# Design review: a minibinder for 5-formyltetrahydrofolate cyclo-ligase

The target is 5-formyltetrahydrofolate cyclo-ligase from Bacillota.

Target sequence: MDKKSIRQMMKEKRLLLNQETFSLYNQSIYHQVIHHPYYQSAKLIACYVSLQYEVDTISLIKKTLETHRVCVPKVHGDIMHFYEIESLDDLKEGCFHVLEPITTKQIQPQDIDLMIVPLLAFDQFKYRVGYGKGYYDKYFASGYQGYKLGLAFSFQYIHSIDIDQYDYCLDEIIVENILE

Starting binder, the first template: MKKAELTQEEANILLDFFEEYGMDTTKFDGTEIDVSSMTLDEAKIVYFDVQMGHQGDPNAPKMERILDEAIKELQ

The predicted pose of the binder on its target:
């Protein structure tokens, strides 16, 4: 299935989640992240600031700031950079409720131990479909060597992402585990 | 099915954005979203696409108002 079709399907599937299921899935993912060995050993964690329908990272960022340094992304045209924050108050809401850092301390790729990566879909090889701009693959190519941890709901799994696999694999993808 | 009706001016703002940024409003089943007359689910799909692509667009505040009002009307 091509990436455009996957994006459209996943956008539509996200709209079907009810609030109770969304909350349960986010709680499961949150607990798995904070108990993950690479989370616990990291000093500086890069984390996306979740939009509506993404795996929630707002609670995760708040928790993580208690014990870790945190940086979050901001896009400047074609380039994404990460900026350190010290609290959620360092985020400003712009158009479409997109939260961006107001801080100016830019973090270099080699200083990040763990990156928490958003995605629309993923496959068995840990390739992902993102939102189409390639910001994370460009960032990985720029010298990021830390752990790449994707967060997803299990319905975002695709059997095979069938095109051009010059994209970077993630190291791991965490999905909800409701049986716990 | 309830739809939110946009003026031609409002629809053109959204259409110009999609054309400029190479986005489309095709659903997974291959049908096109008519941005001038959207259902709630269609408006949410369009909202998400604009939300992801609005960086640097001078019409972002207008698009936000258009889509927020459409979604509020439909809910």
């Amino acid at each position: 299935m091509d990436k455009k079709s996957i994006r459209q399907m996943m956008k539509e599937k996200r709209l079907l989640l009810n609030q109770e299921t969304f909350s349960l899935y986010n709680q499961s993912i949150y607990h798995q992240v904070i108990h993950h060995p690479y989370y616990q050993s990291a000093k500086l964690i890069a984390c996306y600031v979740s939009l509506q329908y993404e795996v929630d990272t707002i609670s995760l960022i708040k928790k993580t700031l208690e014990t870790h340094r945190v940086c979050v992304p901001k896009v400047h045209g074609d380039i994404m950079h990460f900026y350190e924050i010290e609290s959620l108050d360092d985020l400003k809401e712009g158009c479409f409720h997109v939260l961006e850092p107001i801080t100016t301390k830019q973090i270099q790729p080699q200083d990040i131990d763990l990156m928490i990566v958003p995605l629309l879909a993923f496959d068995q090889f840990k390739y992902r479909v993102g939102y189409g701009k390639g910001y994370y693959d460009k960032y990985f190519a720029s010298g990021y060597q830390g752990y790449k941890l994707g967060l997803a709901f299990s319905f975002q799994y695709i059997h095979s992402i069938d095109i051009d696999q010059y994209d970077y694999c993630l190291d791991e993808i965490i999905v909800e585990n409701i049986l716990e | 099915m309830k739809k939110a009706e946009l003026t031609q001016e409002e629809a053109n703002i959204l259409l110009d954005f999609f054309e400029e940024y190479g986005m489309d409003t095709t659903k997974f089943d291959g049908t096109e979203i008519d941005v001038s007359s959207m259902t709630l689910d269609e408006a949410k799909i369009v909202y998400f696409d604009v939300q992801m692509g609005h960086q640097g667009d001078p019409n972002a505040p207008k698009m936000e108002r258009i889509l927020d009002e459409a979604i509020k009307e439909l809910q």

All structures and binding outcomes here are computed predictions, not assay results.

Trial 1. Two mutations are made to the binder: p.Asp49Thr and p.His54Gln. Asp49, in helix 2, forms a salt bridge with target Lys11, and His54, in the following loop, rests against target Phe96 and Val98. The predicted outcome for binding is a steep decline, and the template is unchanged. The variant cannot be placed reliably on the target. Losing the charge pair, the ring packing or both may be responsible.

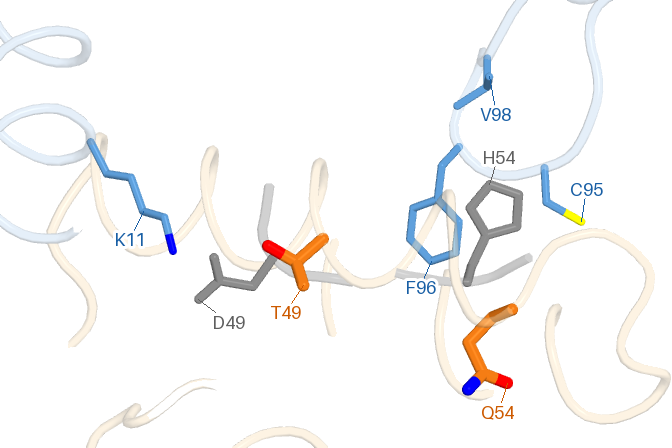
Mutations p.Asp49Thr and p.His54Gln overlaid on the template's pose, with old side chains gray, new ones orange and target Lys11, Cys95, Phe96 and Val98 blue. Throughout, dashed lines are the polar contacts of just the one model drawn; a bond that most other predictions lack is treated as absent in the text.

Trial 2. Binder Met52, in helix 2, lies against target Leu51 and Tyr131. Introduced here, p.Met52Glu is a predicted setback for binding and is not kept. The glutamate forms salt bridges with target Lys11 and Arg14 and still touches Tyr131, but the Leu51 contact goes, as does binder Phe48's contact with Tyr131. In this pose, the charge pairs may not repay the lost nonpolar packing.

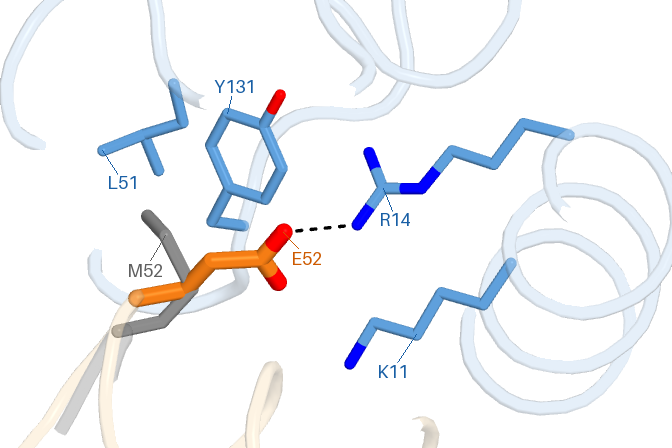
Mutation p.Met52Glu with target Lys11, Arg14, Leu51 and Tyr131.

Trial 3. Binder Val50, in helix 2, touches target Phe96. Once p.Val50Ala is made, the modelled interaction is strengthened, and this variant becomes the template. Alanine still meets Phe96, but the binder shifts. Its Tyr21 now packs against target Arg7 and hydrogen-bonds with Arg7 and the Tyr131 backbone, while its Phe28 leaves target Ser5, Gln8 and Met9. The smaller side chain, which also suits a helix better, plausibly lets the binder settle into a more favorable position.

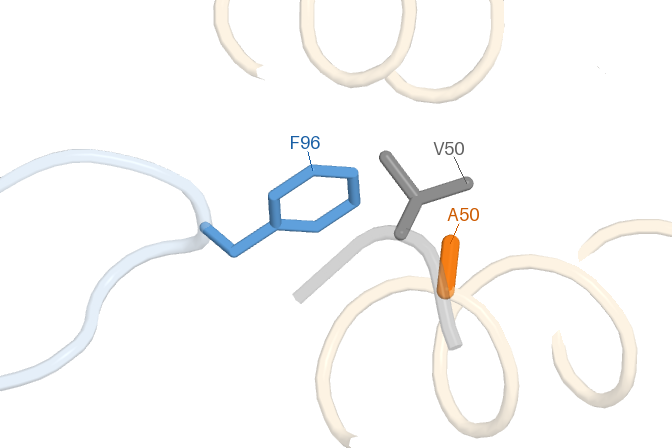
Mutation p.Val50Ala with target Phe96.

Trial 4. The mutations are p.Tyr47Val and p.Phe48Ser, both in helix 2. Binder Tyr47 packs against target Phe96 and His97, hydrogen-bonding to the backbone of the first and to the second, while Phe48 touches target Gln52. What the pair does is sharply reduce predicted binding, so the template stands. No dependable binding arrangement emerges. Removing adjacent aromatic rings probably strips away too much contact surface, though their separate costs are unknown.

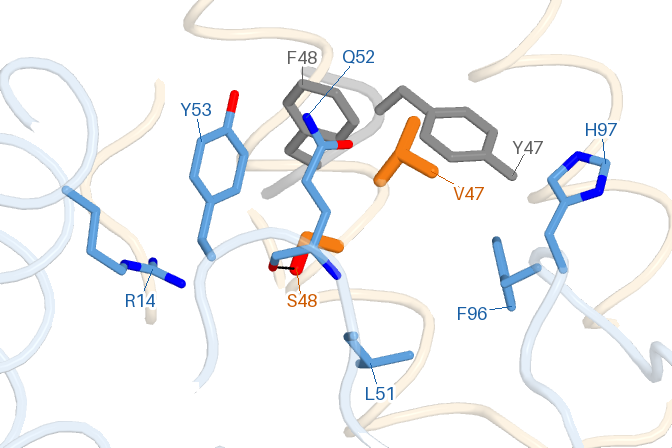
Mutations p.Tyr47Val and p.Phe48Ser with target Arg14, Leu51, Gln52, Tyr53, Phe96 and His97.

Trial 5. Binder Glu64, in helix 3, lies against target Cys95 and Phe96 and hydrogen-bonds to the Phe96 backbone. In the presence of p.Glu64Ser, predicted binding appears greatly diminished, and the mutation is set aside. Serine makes the same contacts, so the local chemistry does not explain the drop. Elsewhere, binder Phe48 gains packing with target Lys11 and Ala60 with Cys95, but Tyr21 loses its packing against target Arg7 and Tyr131 and its bond to the Tyr131 backbone, which may matter more.

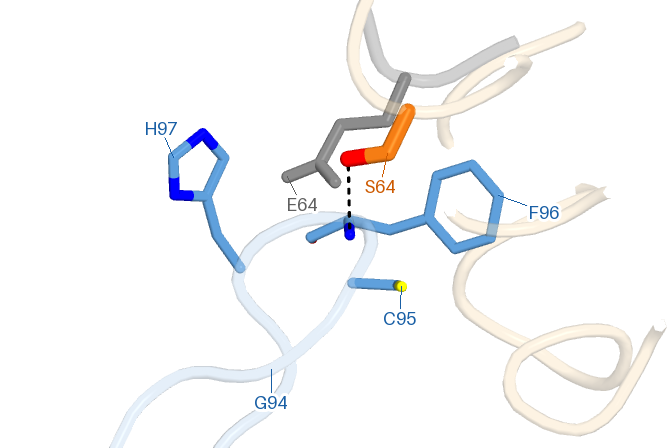
Mutation p.Glu64Ser with target Gly94, Cys95, Phe96 and His97.

Trial 6. Two mutations are made to the binder: p.Thr25Val and p.Met52Glu. Thr25, in a loop, only grazes target Lys11, and Met52 now packs against target Tyr131 without Leu51. The predicted outcome is an improvement, and both enter the template. Val25 has no lasting target contact, while Glu52 keeps Tyr131 and adds a salt bridge to target Arg14. A few contacts lapse, including the bond from binder Tyr47 to target His97. Unlike in trial 2, glutamate has no Leu51 packing to give up, which may explain the reversal, but a contribution from Val25 cannot be excluded.

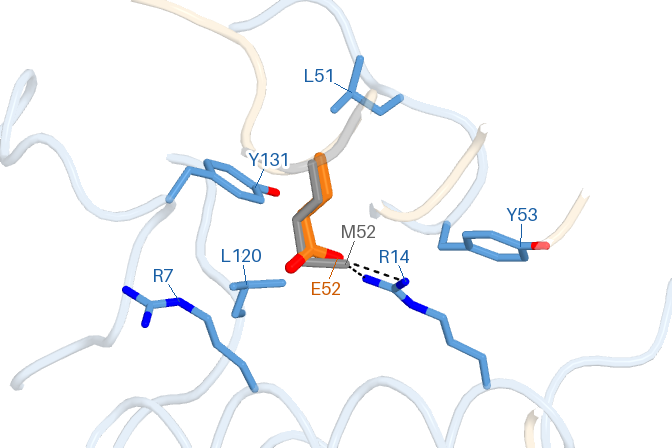
Mutation p.Met52Glu with target Arg7, Arg14, Leu51, Tyr53, Leu120 and Tyr131.

Trial 7. Binder Glu64 still touches target Cys95 and Phe96 and bonds to the Phe96 backbone. Introduced into this template, p.Glu64Ile is a major predicted setback and is dropped. The model finds no trustworthy placement for the binder. Isoleucine has no side-chain hydrogen-bonding group, and its branched bulk may fit poorly against the target backbone.

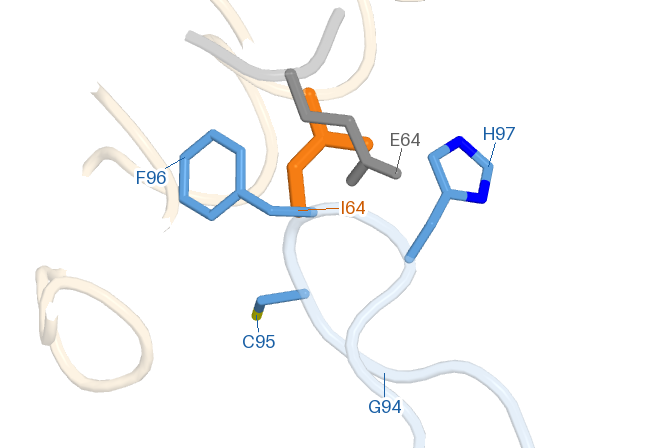
Mutation p.Glu64Ile with target Gly94, Cys95, Phe96 and His97.

Trial 8. The mutations are p.Asp49Asn and p.Met63Thr. Binder Asp49 packs and pairs with target Lys11, and Met63, in helix 3, touches target Phe96. Once both are made, the modelled interaction is severely undermined, and the template remains. Asn49 offers Lys11 only a neutral hydrogen bond, while Thr63 still reaches Phe96. The binder shifts, and its Tyr21 trades target Arg7 and Tyr131 for Lys133. Together with trial 1, this suggests that position 49 needs its charge, although neither trial changes it alone.

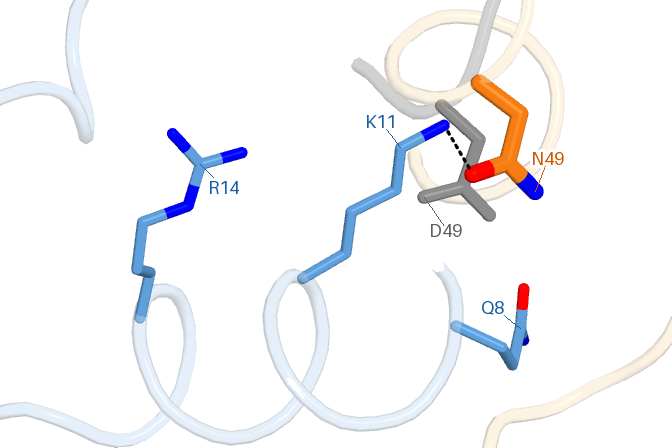
Mutation p.Asp49Asn with target Gln8, Lys11 and Arg14.

Trial 9. The mutations are p.Tyr47Met and p.Glu52Gln. Binder Tyr47 packs against target Phe96 and His97 and bonds to the Phe96 backbone, while Glu52 pairs with target Arg14 and touches Tyr131. What these mutations do is greatly reduce predicted binding, and neither is kept. Both new residues preserve the packing, but the hydrogen bond and the salt bridge disappear. Binder Tyr21 again leaves target Arg7 and Tyr131 for Lys133. Packing alone seems insufficient at one or both mutated positions.

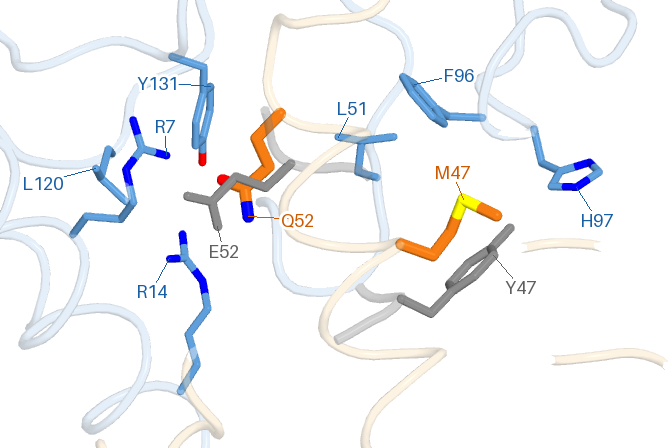
Mutations p.Tyr47Met and p.Glu52Gln with target Arg7, Arg14, Leu51, Phe96, His97, Leu120 and Tyr131.

Trial 10. The mutations are p.Tyr47Val and p.Phe48Leu. Binder Tyr47 engages target Phe96 and His97 as before, and Phe48 lies against target Gln52 and Tyr53. In their presence, predicted binding appears diminished, so the template stands. Val47 scarcely reaches Phe96 and makes no hydrogen bond, while Leu48 retains only Tyr53. The decline is milder than in trial 4, perhaps because leucine preserves nonpolar surface that serine lacks, though the templates also differ.

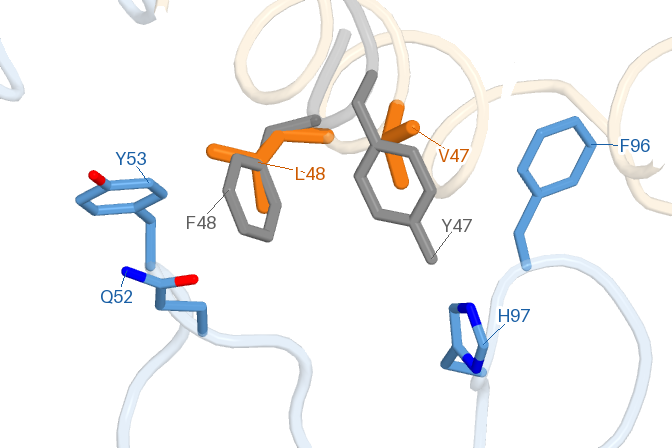
Mutations p.Tyr47Val and p.Phe48Leu with target Gln52, Tyr53, Phe96 and His97.

Trial 11. A mutation is made in the binder loop after helix 1: p.Gly22Asp. The glycine only brushes target Lys4 and Arg7. The predicted outcome is a steep decline, and the template is unchanged. Aspartate packs against Lys4 and forms a salt bridge with it, but neighboring binder Tyr21 loses target Arg7 and Tyr131 and meets Lys133. Glycine may allow a backbone turn that holds Tyr21 in place, an advantage the new charge pair apparently cannot replace.

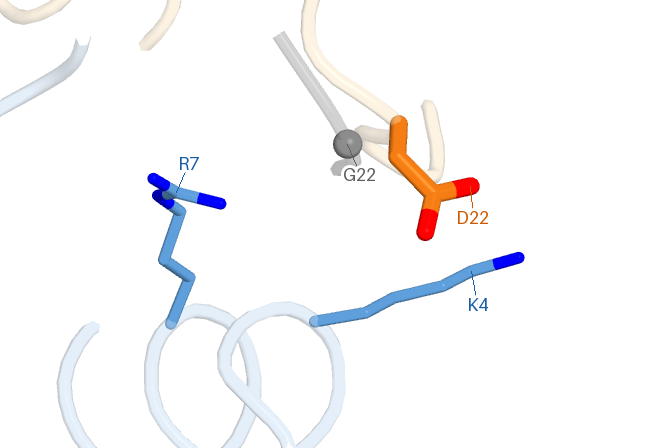
Mutation p.Gly22Asp with target Lys4 and Arg7.

Trial 12. Binder Gly53, at the end of helix 2, makes only glancing contact with target Tyr131. Introduced here, p.Gly53Ala is a predicted setback and is not retained. Alanine touches Tyr131 just as lightly, and the binder even regains hydrogen bonds to target His97 and the Tyr131 backbone. The contacts do not account for the decline, though the helix end may favor glycine's backbone freedom.

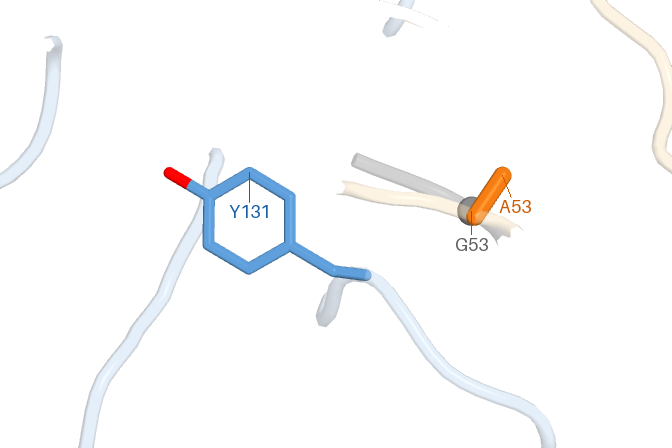
Mutation p.Gly53Ala with target Tyr131.

Trial 13. The mutations are p.Glu52Asp and p.Gln55Phe. Binder Glu52 engages target Arg14 and Tyr131, while Gln55, in a loop, touches target Val75 and bonds through its backbone to Tyr135. Once both are made, the modelled interaction is severely undermined, and the template remains. Yet Asp52 keeps the glutamate's contacts, and Phe55 adds packing with target Val98 and Tyr135 and a backbone bond to Lys133. These contacts leave the result unexplained. Strain from the shorter acid or crowding by the ring is possible.

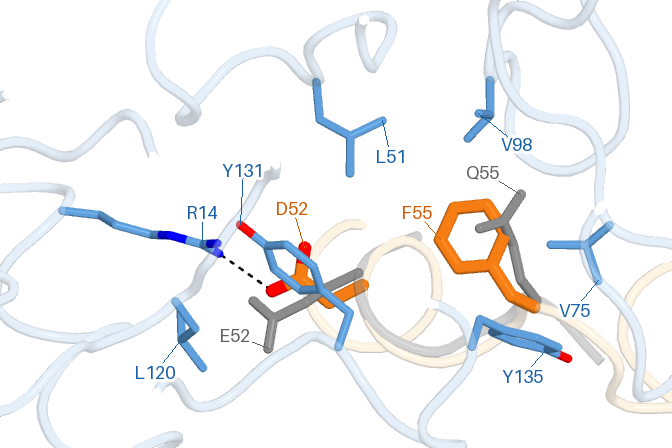
Mutations p.Glu52Asp and p.Gln55Phe with target Arg14, Leu51, Val75, Val98, Leu120, Tyr131 and Tyr135.

Trial 14. The mutations are p.Glu64Ser and p.Leu67Met, both in helix 3. Binder Glu64 touches target Cys95 and Phe96 and bonds to the Phe96 backbone, and Leu67 also touches Phe96. What the pair does is boost predicted binding, and both join the template. The new residues keep those contacts. Elsewhere, binder Gly22 and Met23 engage target Arg7, while His54 leaves Cys95. Flexible methionine may complement the small serine around Phe96. Serine alone fared poorly in trial 5, but on an earlier template, so neither mutation can take sole credit.

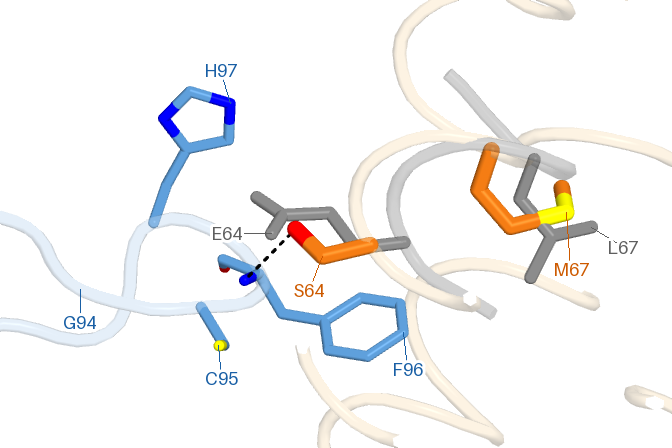
Mutations p.Glu64Ser and p.Leu67Met with target Gly94, Cys95, Phe96 and His97.

Trial 15. The mutations are p.Thr26Ile and p.Phe48His. Binder Thr26, in a loop, hydrogen-bonds to target Gln8 and, through its backbone, to Lys11, while Phe48 packs against target Gln52 and Tyr53. In their presence, predicted binding appears greatly diminished, and neither is kept. The variant has no reliable modelled position on the target. Isoleucine lacks threonine's hydroxyl, and histidine is smaller and more polar than phenylalanine, so either could be responsible.

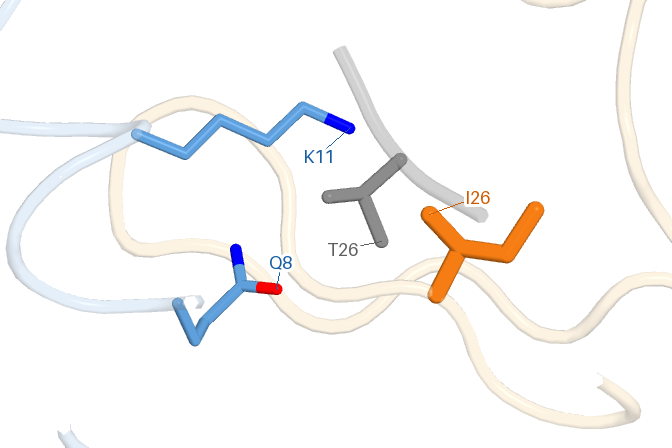
Mutation p.Thr26Ile overlaid on the template's pose, with target Gln8 and Lys11.

The best design is the template from trial 14, carrying p.Thr25Val, p.Val50Ala, p.Met52Glu, p.Glu64Ser and p.Leu67Met. It is predicted to bind far better than the starting binder, and its interface is modelled with confidence.

Final sequence: MKKAELTQEEANILLDFFEEYGMDVTKFDGTEIDVSSMTLDEAKIVYFDAQEGHQGDPNAPKMSRIMDEAIKELQ

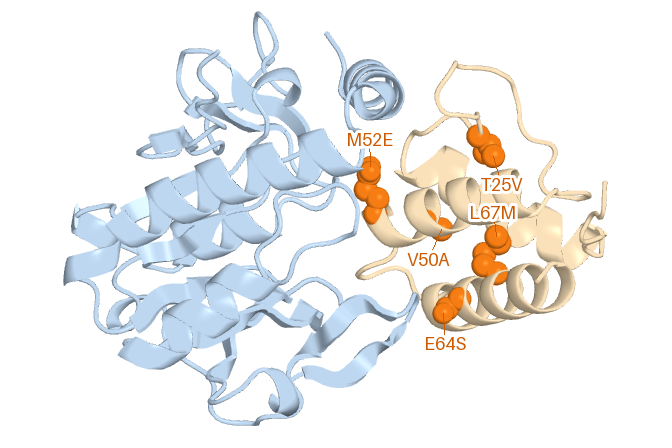
The final complex, with the target pale blue, the binder pale orange and side chains that differ from the start as orange spheres.

The predictions favor a binder that surrounds target Phe96 with packing side chains and hydrogen-bonds to its backbone. Binder Tyr47, Gln51 and Ser64 do both, supported by Ala50, His54, Met63 and Met67. Position 50 does better small, and position 64 does better polar than with isoleucine, although serine succeeds only alongside Met67. Beside Tyr47, the favored residue at position 48 is phenylalanine, against target Gln52 and Tyr53.

Along the target's basic helix, the predictions favor acidic partners: binder Asp49 for Lys11, Glu52 for Arg14 in the final pose, and Asp24 for Lys4, with Thr26 bonding to Gln8. Binder Tyr21 should stay against target Arg7 and Tyr131, since losing that packing repeatedly accompanies large predicted declines.

The models argue against replacing binder Gly22 or Gly53, and against combinations that neutralize positions 49 or 52 or shrink the rings at 47 and 48. An added salt bridge or a larger contact patch does not by itself improve predicted binding, and a mutation that fares poorly on one template can succeed on another with different partners.